The target is Peptidase M15 from Fibrobacteraceae.

Target sequence: MLLFFCAICCAEWGPAEVHNLLIKRVQLKTGVYTGKLDAAMDSAGLVVVSEYHKVMGDSYRPTITSANDYGKHARRSKHYENKALDFRISDVPRNKRSQLVASIRQALGKRFNVFWEEKNTANEHLHIELKE

Starting binder sequence: NELEQAKRELAGAIVRLKAAIAALKSTVANQNPTEAQKAKAKELEAKGEKHISYVENTEIDTVKNLKKAKDEAMFLTVLMAVSISLILN

Modelled complex:
């Protein structure tokens, strides 16, 4: 998949540079592997970081809790295609989580599914995935 | 030297950020964005203009801070590129 690279961005910034920028802006839970993420997911992750900043402040580094990593009860999913990311949402004040999820869904557009999974449990998280 | 390289890279990133702001403004004006897309574009333009002003009005003189400023310009530019793509799509 391509998000159309704008000619403005493409001259010096390839997929590796965008990925490195994402990694600087997030925290990774132990065991999370992002090394083969689809390029669209690196860009989507930066959009997610931007939306978290509106609630948590510009210094906040959202935690990625799953990408393409081992899961004992993981089944075939977009995570194994390198087309999904899970983010910790439990750090976000409860009264702002719904708004955050909605703003992320809006900012990513129709090419992405955005779910607030395991809502109101200890394991709740934000899940984003590329549809195609 | 390392300091001069970091200054050149920051200057290049600022040129690209300025171009991204102009492209985003043109896209908003020439397409039919949703109200949410217009609001996001206005937010990104404001953040981009603020960062450019900071870079141009502050003597940033350490490699660490020059790289941090470059990374912020790149972050904003990528966000604008995504917004443009969504409006055109």

All structures and changes in binding described here are computational predictions rather than experimental observations.

The first design carries the binder mutation L79→F, and the calculation strongly disfavors it. In the parent sequence, meaning the best one so far, L79 sits on helix 3 and rests against the target's L46, V47 and S50. With phenylalanine there, the binder can no longer be placed reliably. The likely reading is that a rigid aromatic ring does not fit the space that leucine occupies.

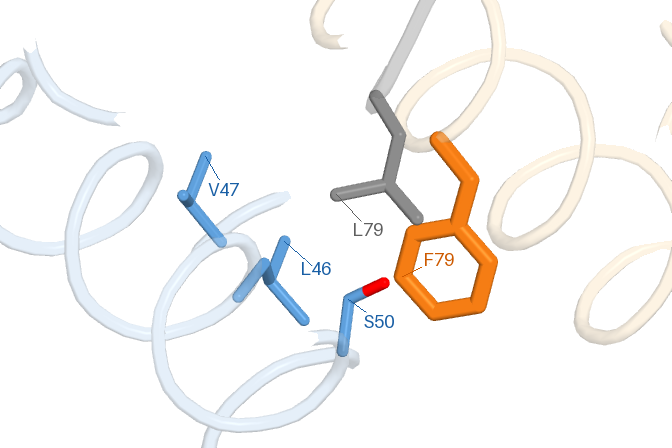
L79→F beside target L46, V47 and S50, with the old side chain in gray, the new one in orange and the target's residues in blue. Throughout, dashed lines are the polar contacts of just the one model drawn; some don't hold up in repeat predictions, and the text doesn't count them.

A20→Y, on binder helix 1, is also strongly disfavored. The alanine only grazes target I8, whereas the tyrosine reaches target F5 and C9. Binder I84 picks up F5 as well, while binder D71 loses its contact with target L21. Making room for the ring may disturb the seating of helix 3 by more than the new contacts can repay.

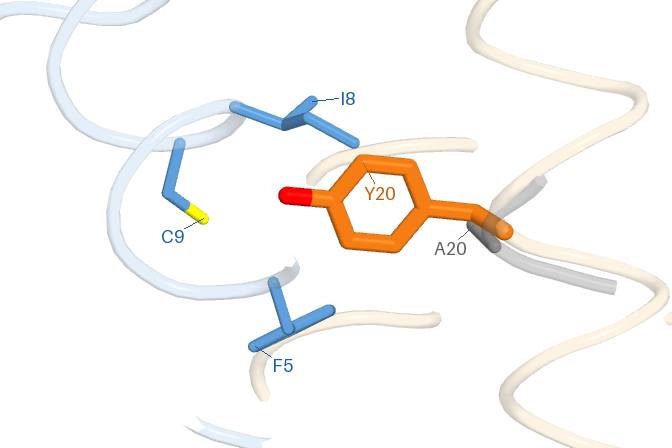
A20→Y, shown with target F5, I8 and C9.

With M74→E on helix 3, the calculation shows no real preference, and the parent sequence is kept. Methionine lies among target W13, E17, V18 and L21, and glutamate retains only W13. The binder shifts: its V78 now meets target W13 and L21, while its A36, D71 and V82 lose packing contacts. The valine may be covering part of the surface that methionine vacates, which would explain the small cost.

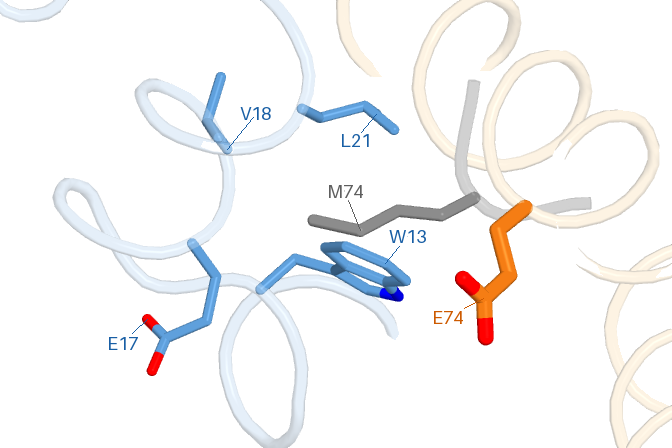
M74→E, shown with target W13, E17, V18 and L21.

One helical turn along, V78→S is disfavored by a wide margin. The valine makes only glancing contact with target S43 and L46, and the serine lies against target W13 instead. Around it, binder R16, D71 and M74 lose their contacts with target W13, L21 and E17, respectively. Valine seems to matter more than its light contacts suggest, perhaps because a smaller, polar side chain leaves this nonpolar patch poorly filled.

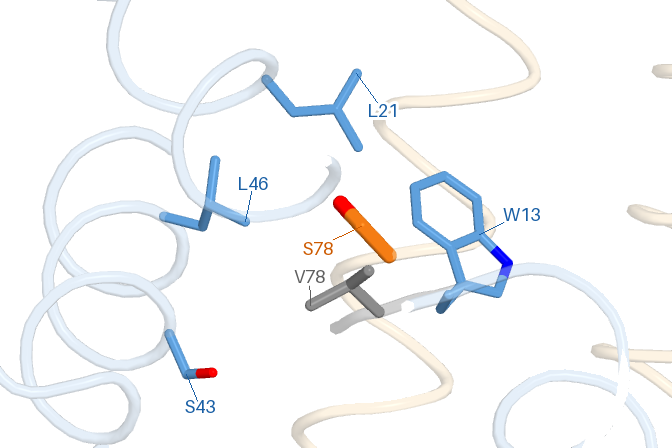
V78→S near target W13, L21, S43 and L46.

K40→Q, on binder helix 2, is neither favored nor disfavored, so it is not carried forward. The lysine forms a salt bridge with target E51 but also sits near the positive charge of target K54. Glutamine has neither interaction and merely brushes target A107. Giving up an attraction and a repulsion together plausibly leaves the balance where it was.

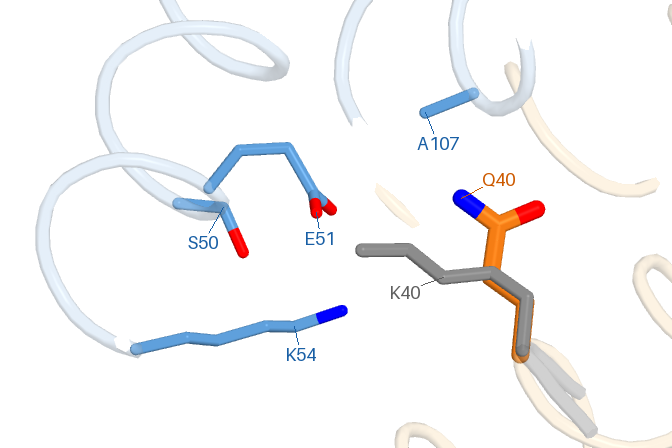
K40→Q, with target S50, E51, K54 and A107 drawn.

The calculation disfavors D71→Q on helix 3. The aspartate touches target L21 and forms a salt bridge with target K24. Glutamine still lies against K24, but has no charge to pair with it and no longer reaches L21. This suggests that the short acidic side chain earns its place through the ion pair, the packing or both.

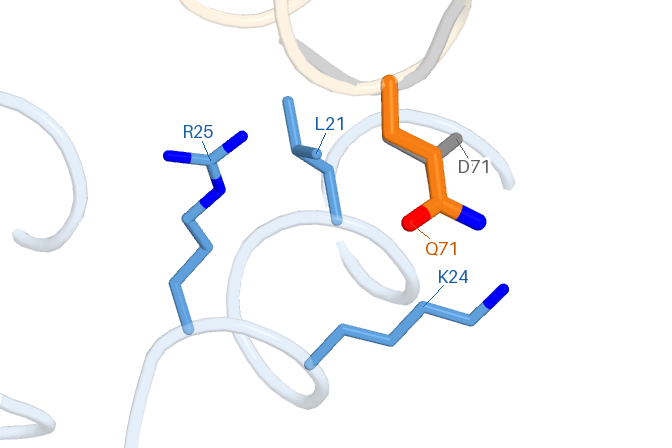
D71→Q beside target L21, K24 and R25.

Next door, E72→T comes out about level with the parent sequence, which stays as it is. The glutamate's salt bridge to target R25 gives way to a marginal contact between threonine and the same arginine. Neighboring salt bridges need not be worth the same, and this one may gain little over leaving both charges in water.

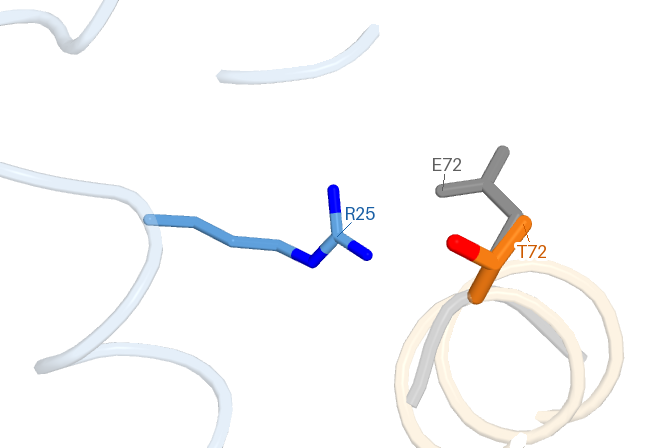
E72→T and target R25.

F75→L is likewise neutral in the calculation and is not adopted. From helix 3, the phenylalanine spreads across target R25, L46, S50 and H53, while leucine reaches only L46. Since the smaller footprint costs so little, the useful part of this side chain may be the hydrophobic cover it gives L46, which either residue can supply.

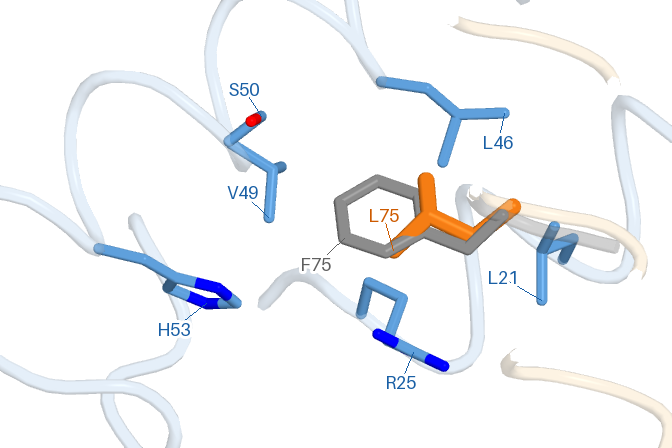
F75→L, shown with target L21, R25, L46, V49, S50 and H53.

The next design combines A36→S, F75→K and V82→I, and is heavily disfavored. In the parent sequence, A36 on helix 2 touches target Q106, F75 covers the patch around target L46, and V82 on helix 3 meets target V47. The model finds no dependable arrangement for the new complex, so there are no contacts to compare. A lysine on a hydrophobic patch is a reasonable suspect, but its effect cannot be separated from those of the other two mutations.

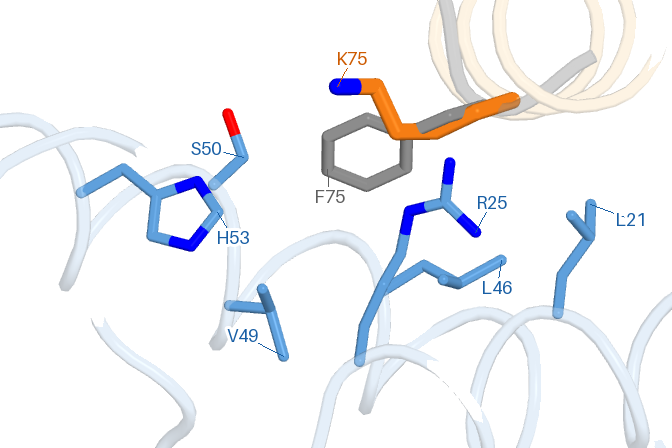
F75→K, one of the three mutations, with target L21, R25, L46, V49, S50 and H53.

Near the end of helix 3, L86→F is disfavored by the calculation. Leucine rests on target L108, and phenylalanine keeps that contact while adding target A107. The contacts alone do not explain the loss, though the ring may be awkward to accommodate where this target helix ends.

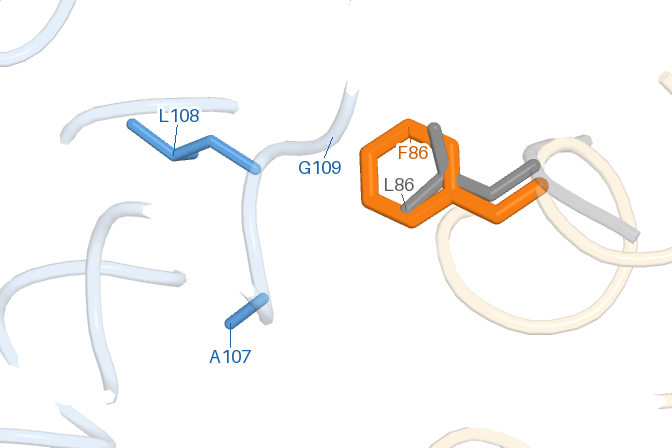
L86→F next to target A107, L108 and G109.

A design with A46→K, M74→E and L86→N is favored, and becomes the parent sequence. Binder position 46, on helix 2, has no persistent contact with the target as either alanine or lysine. Glutamate at 74 keeps target W13 and L21 but gives up E17 and V18. At 86, packing against target L108 is replaced by a hydrogen bond from asparagine to the backbone of target A107. Elsewhere, binder V78 gains target W13, binder R16 loses it, and binder D71 slips off target L21.

The new hydrogen bond is an attractive explanation, because the end of a helix exposes backbone carbonyls that an amide can satisfy, and M74→E alone is neutral. Still, the three mutations arrive together, and the lysine could contribute through the binder's own fold or charge.

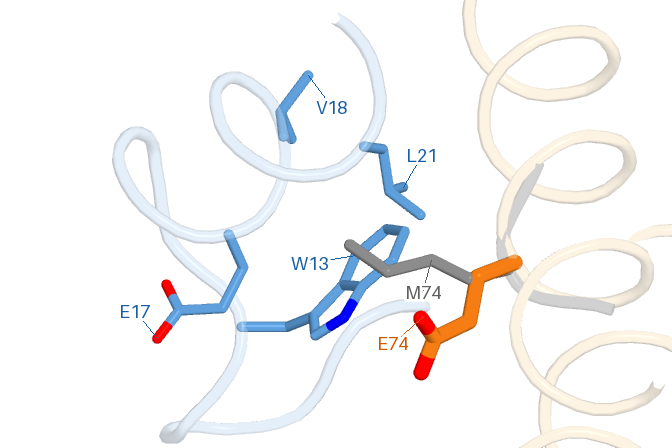
M74→E within the triple mutant, with target W13, E17, V18 and L21.

On that background, the calculation favors A81→K, and it too is carried forward. The alanine, on helix 3, touches target F5, whereas the longer lysine forms a salt bridge with E12 in a target loop. Binder D71 also regains target L21. As this is a single mutation, the predicted gain belongs to it, most plausibly because it brings a positive charge within reach of the acidic loop residue.

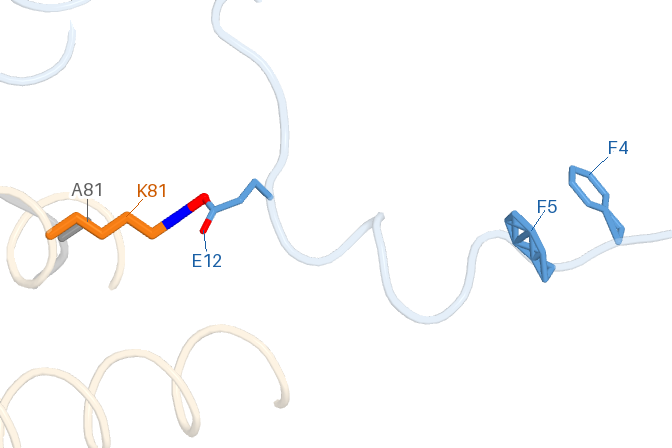
A81→K, shown with target F4, F5 and E12.

N89→W, at the binder's C-terminus, is disfavored relative to the updated parent sequence. Asparagine hardly engages target K110 and R111. Tryptophan lies against both, and binder S85 gains a hydrogen bond to R111. These additions do not account for the result, although a large aromatic group on a loose chain end may remain too exposed to be useful.

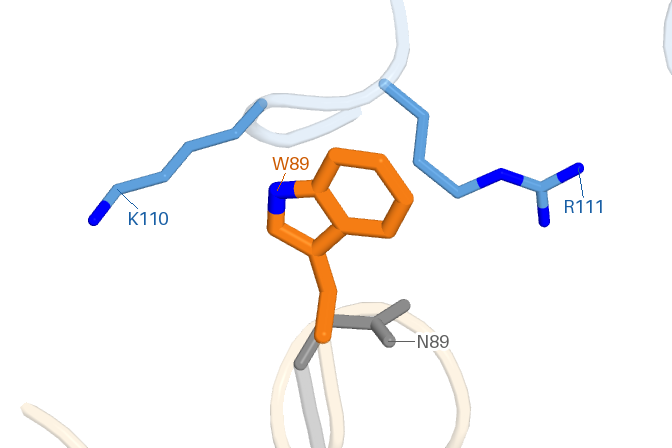
N89→W beside target K110 and R111.

The calculation strongly disfavors N86→Q. In the current parent sequence, the asparagine hydrogen bonds to the backbone of both target A107 and L108, and glutamine does the same. The differences lie elsewhere: binder V78 loses target S43, while binder R16 and F75 gain target E12 and H53, respectively. One inference is that an amide longer by one methylene can keep these bonds only by straining or nudging helix 3.

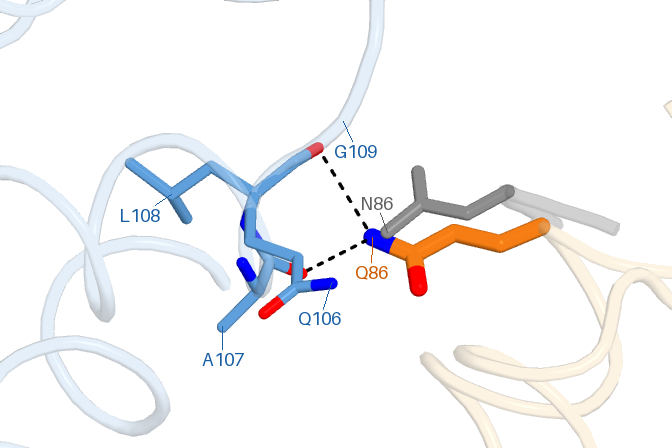
N86→Q, with target Q106, A107, L108 and G109 drawn.

L79→E is strongly disfavored as well. Leucine's packing against target V47 and S50 is exchanged for a hydrogen bond to S50, and binder F75 picks up target V49. That bond probably cannot pay for partly burying a carboxylate and losing the nonpolar contact with V47. Taken with the phenylalanine result, this suggests that position 79 is sensitive to both shape and polarity.

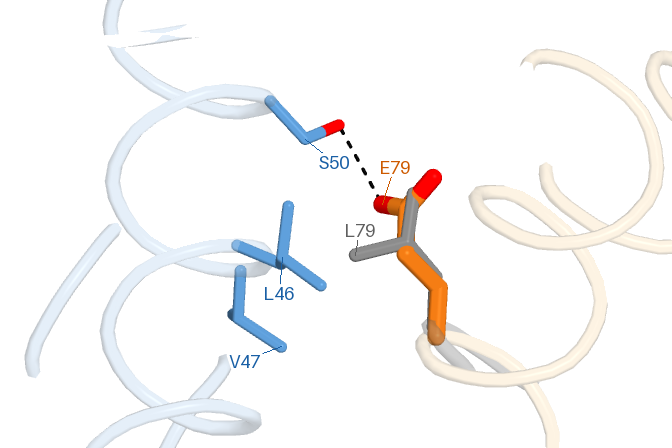
L79→E near target L46, V47 and S50.

Together, D71→Q, E72→H and F75→I are disfavored by a large margin. Glutamine keeps target L21 but loses the salt bridge to K24. Histidine gives up the bridge to target R25 and finds no stable partner. Isoleucine touches target L21 and R25, leaving L46 and S50. D71→Q is already disfavored alone in an earlier background, and removing both acids while uncovering L46 may compound the damage, but the shares cannot be assigned.

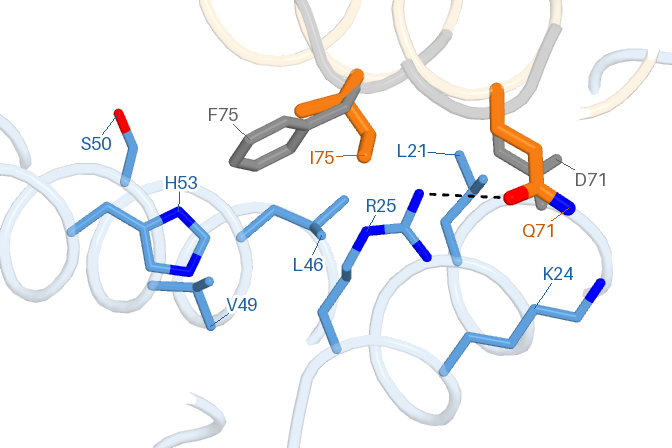
F75→I and D71→Q, with target L21, K24, R25, L46, V49, S50 and H53.

E74→M, which restores the starting residue, is favored by the calculation and is kept. The glutamate hydrogen bonds to target W13 and lies against W13 and L21. Methionine gives up the hydrogen bond, keeps both packing contacts and adds target E17. Binder A13 and T77 also close in on W13, and binder R16 hydrogen bonds to the backbone of target A11. A flexible nonpolar side chain appears to help helices 1 and 3 gather around the tryptophan. Because the two residues are about equal in the starting background, this preference seems to depend on the rest of the binder.

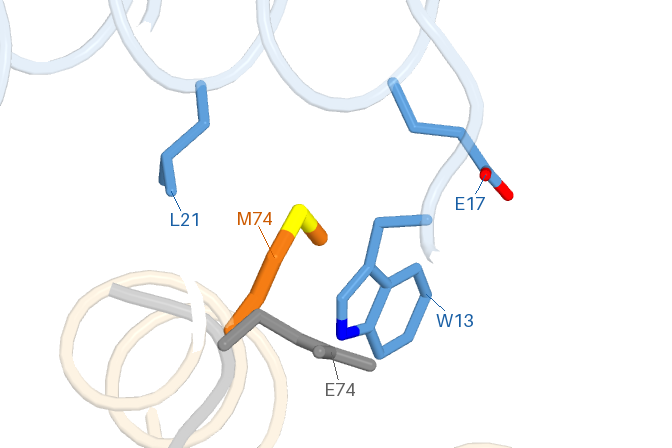
E74→M beside target W13, E17 and L21.

That design is the best overall. It differs from the start by A46→K, A81→K and L86→N, is strongly favored over it, and has a confidently predicted interface.

Final binder sequence: NELEQAKRELAGAIVRLKAAIAALKSTVANQNPTEAQKAKAKELEKKGEKHISYVENTEIDTVKNLKKAKDEAMFLTVLMKVSISNILN

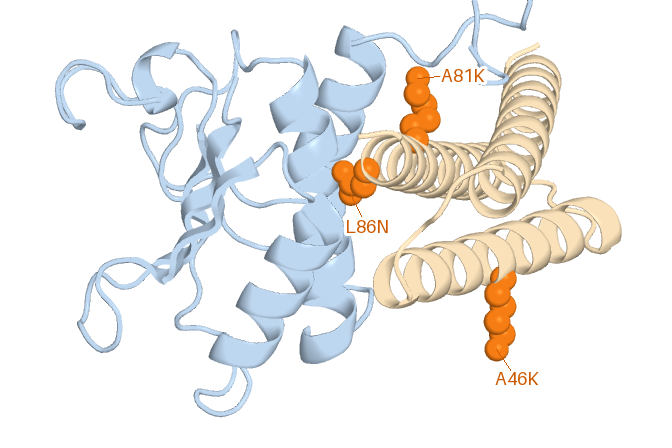
The whole final complex, with the target in pale blue, the binder in pale orange and the side chains that differ from the start as orange spheres.

Against this target, the predictions favor a binder whose helix 3 presents a nonpolar face of well-matched size. Binder L79 lies on target V47 and S50, with binder V82 alongside, and binder V78 meets target V18, S43 and L46. Methionine at 74 is preferred in the final background, where binder A13, R16, K70 and T77 join it around target W13. Binder position 75 appears to need a hydrophobic side chain that reaches target L46, with phenylalanine and leucine about equal where compared.

Around that face, the predictions favor well-placed polar groups: an aspartate at 71 for target K24, a lysine at 81 for target E12, and an asparagine at 86 for the backbone of target A107 and L108. The salt bridges from binder K40 and E72 each look dispensable on their own, and the contribution of binder K46 is unresolved.

The changes to avoid, by the same predictions, are aromatic bulk at binder positions 20, 79, 86 and 89, serine at 78, a negative charge at 79, loss of the acid at 71 and a longer amide at 86. Several of these keep or even add contacts, so predicted binding here seems to depend more on the length, shape and charge of each side chain than on how much of the target it touches.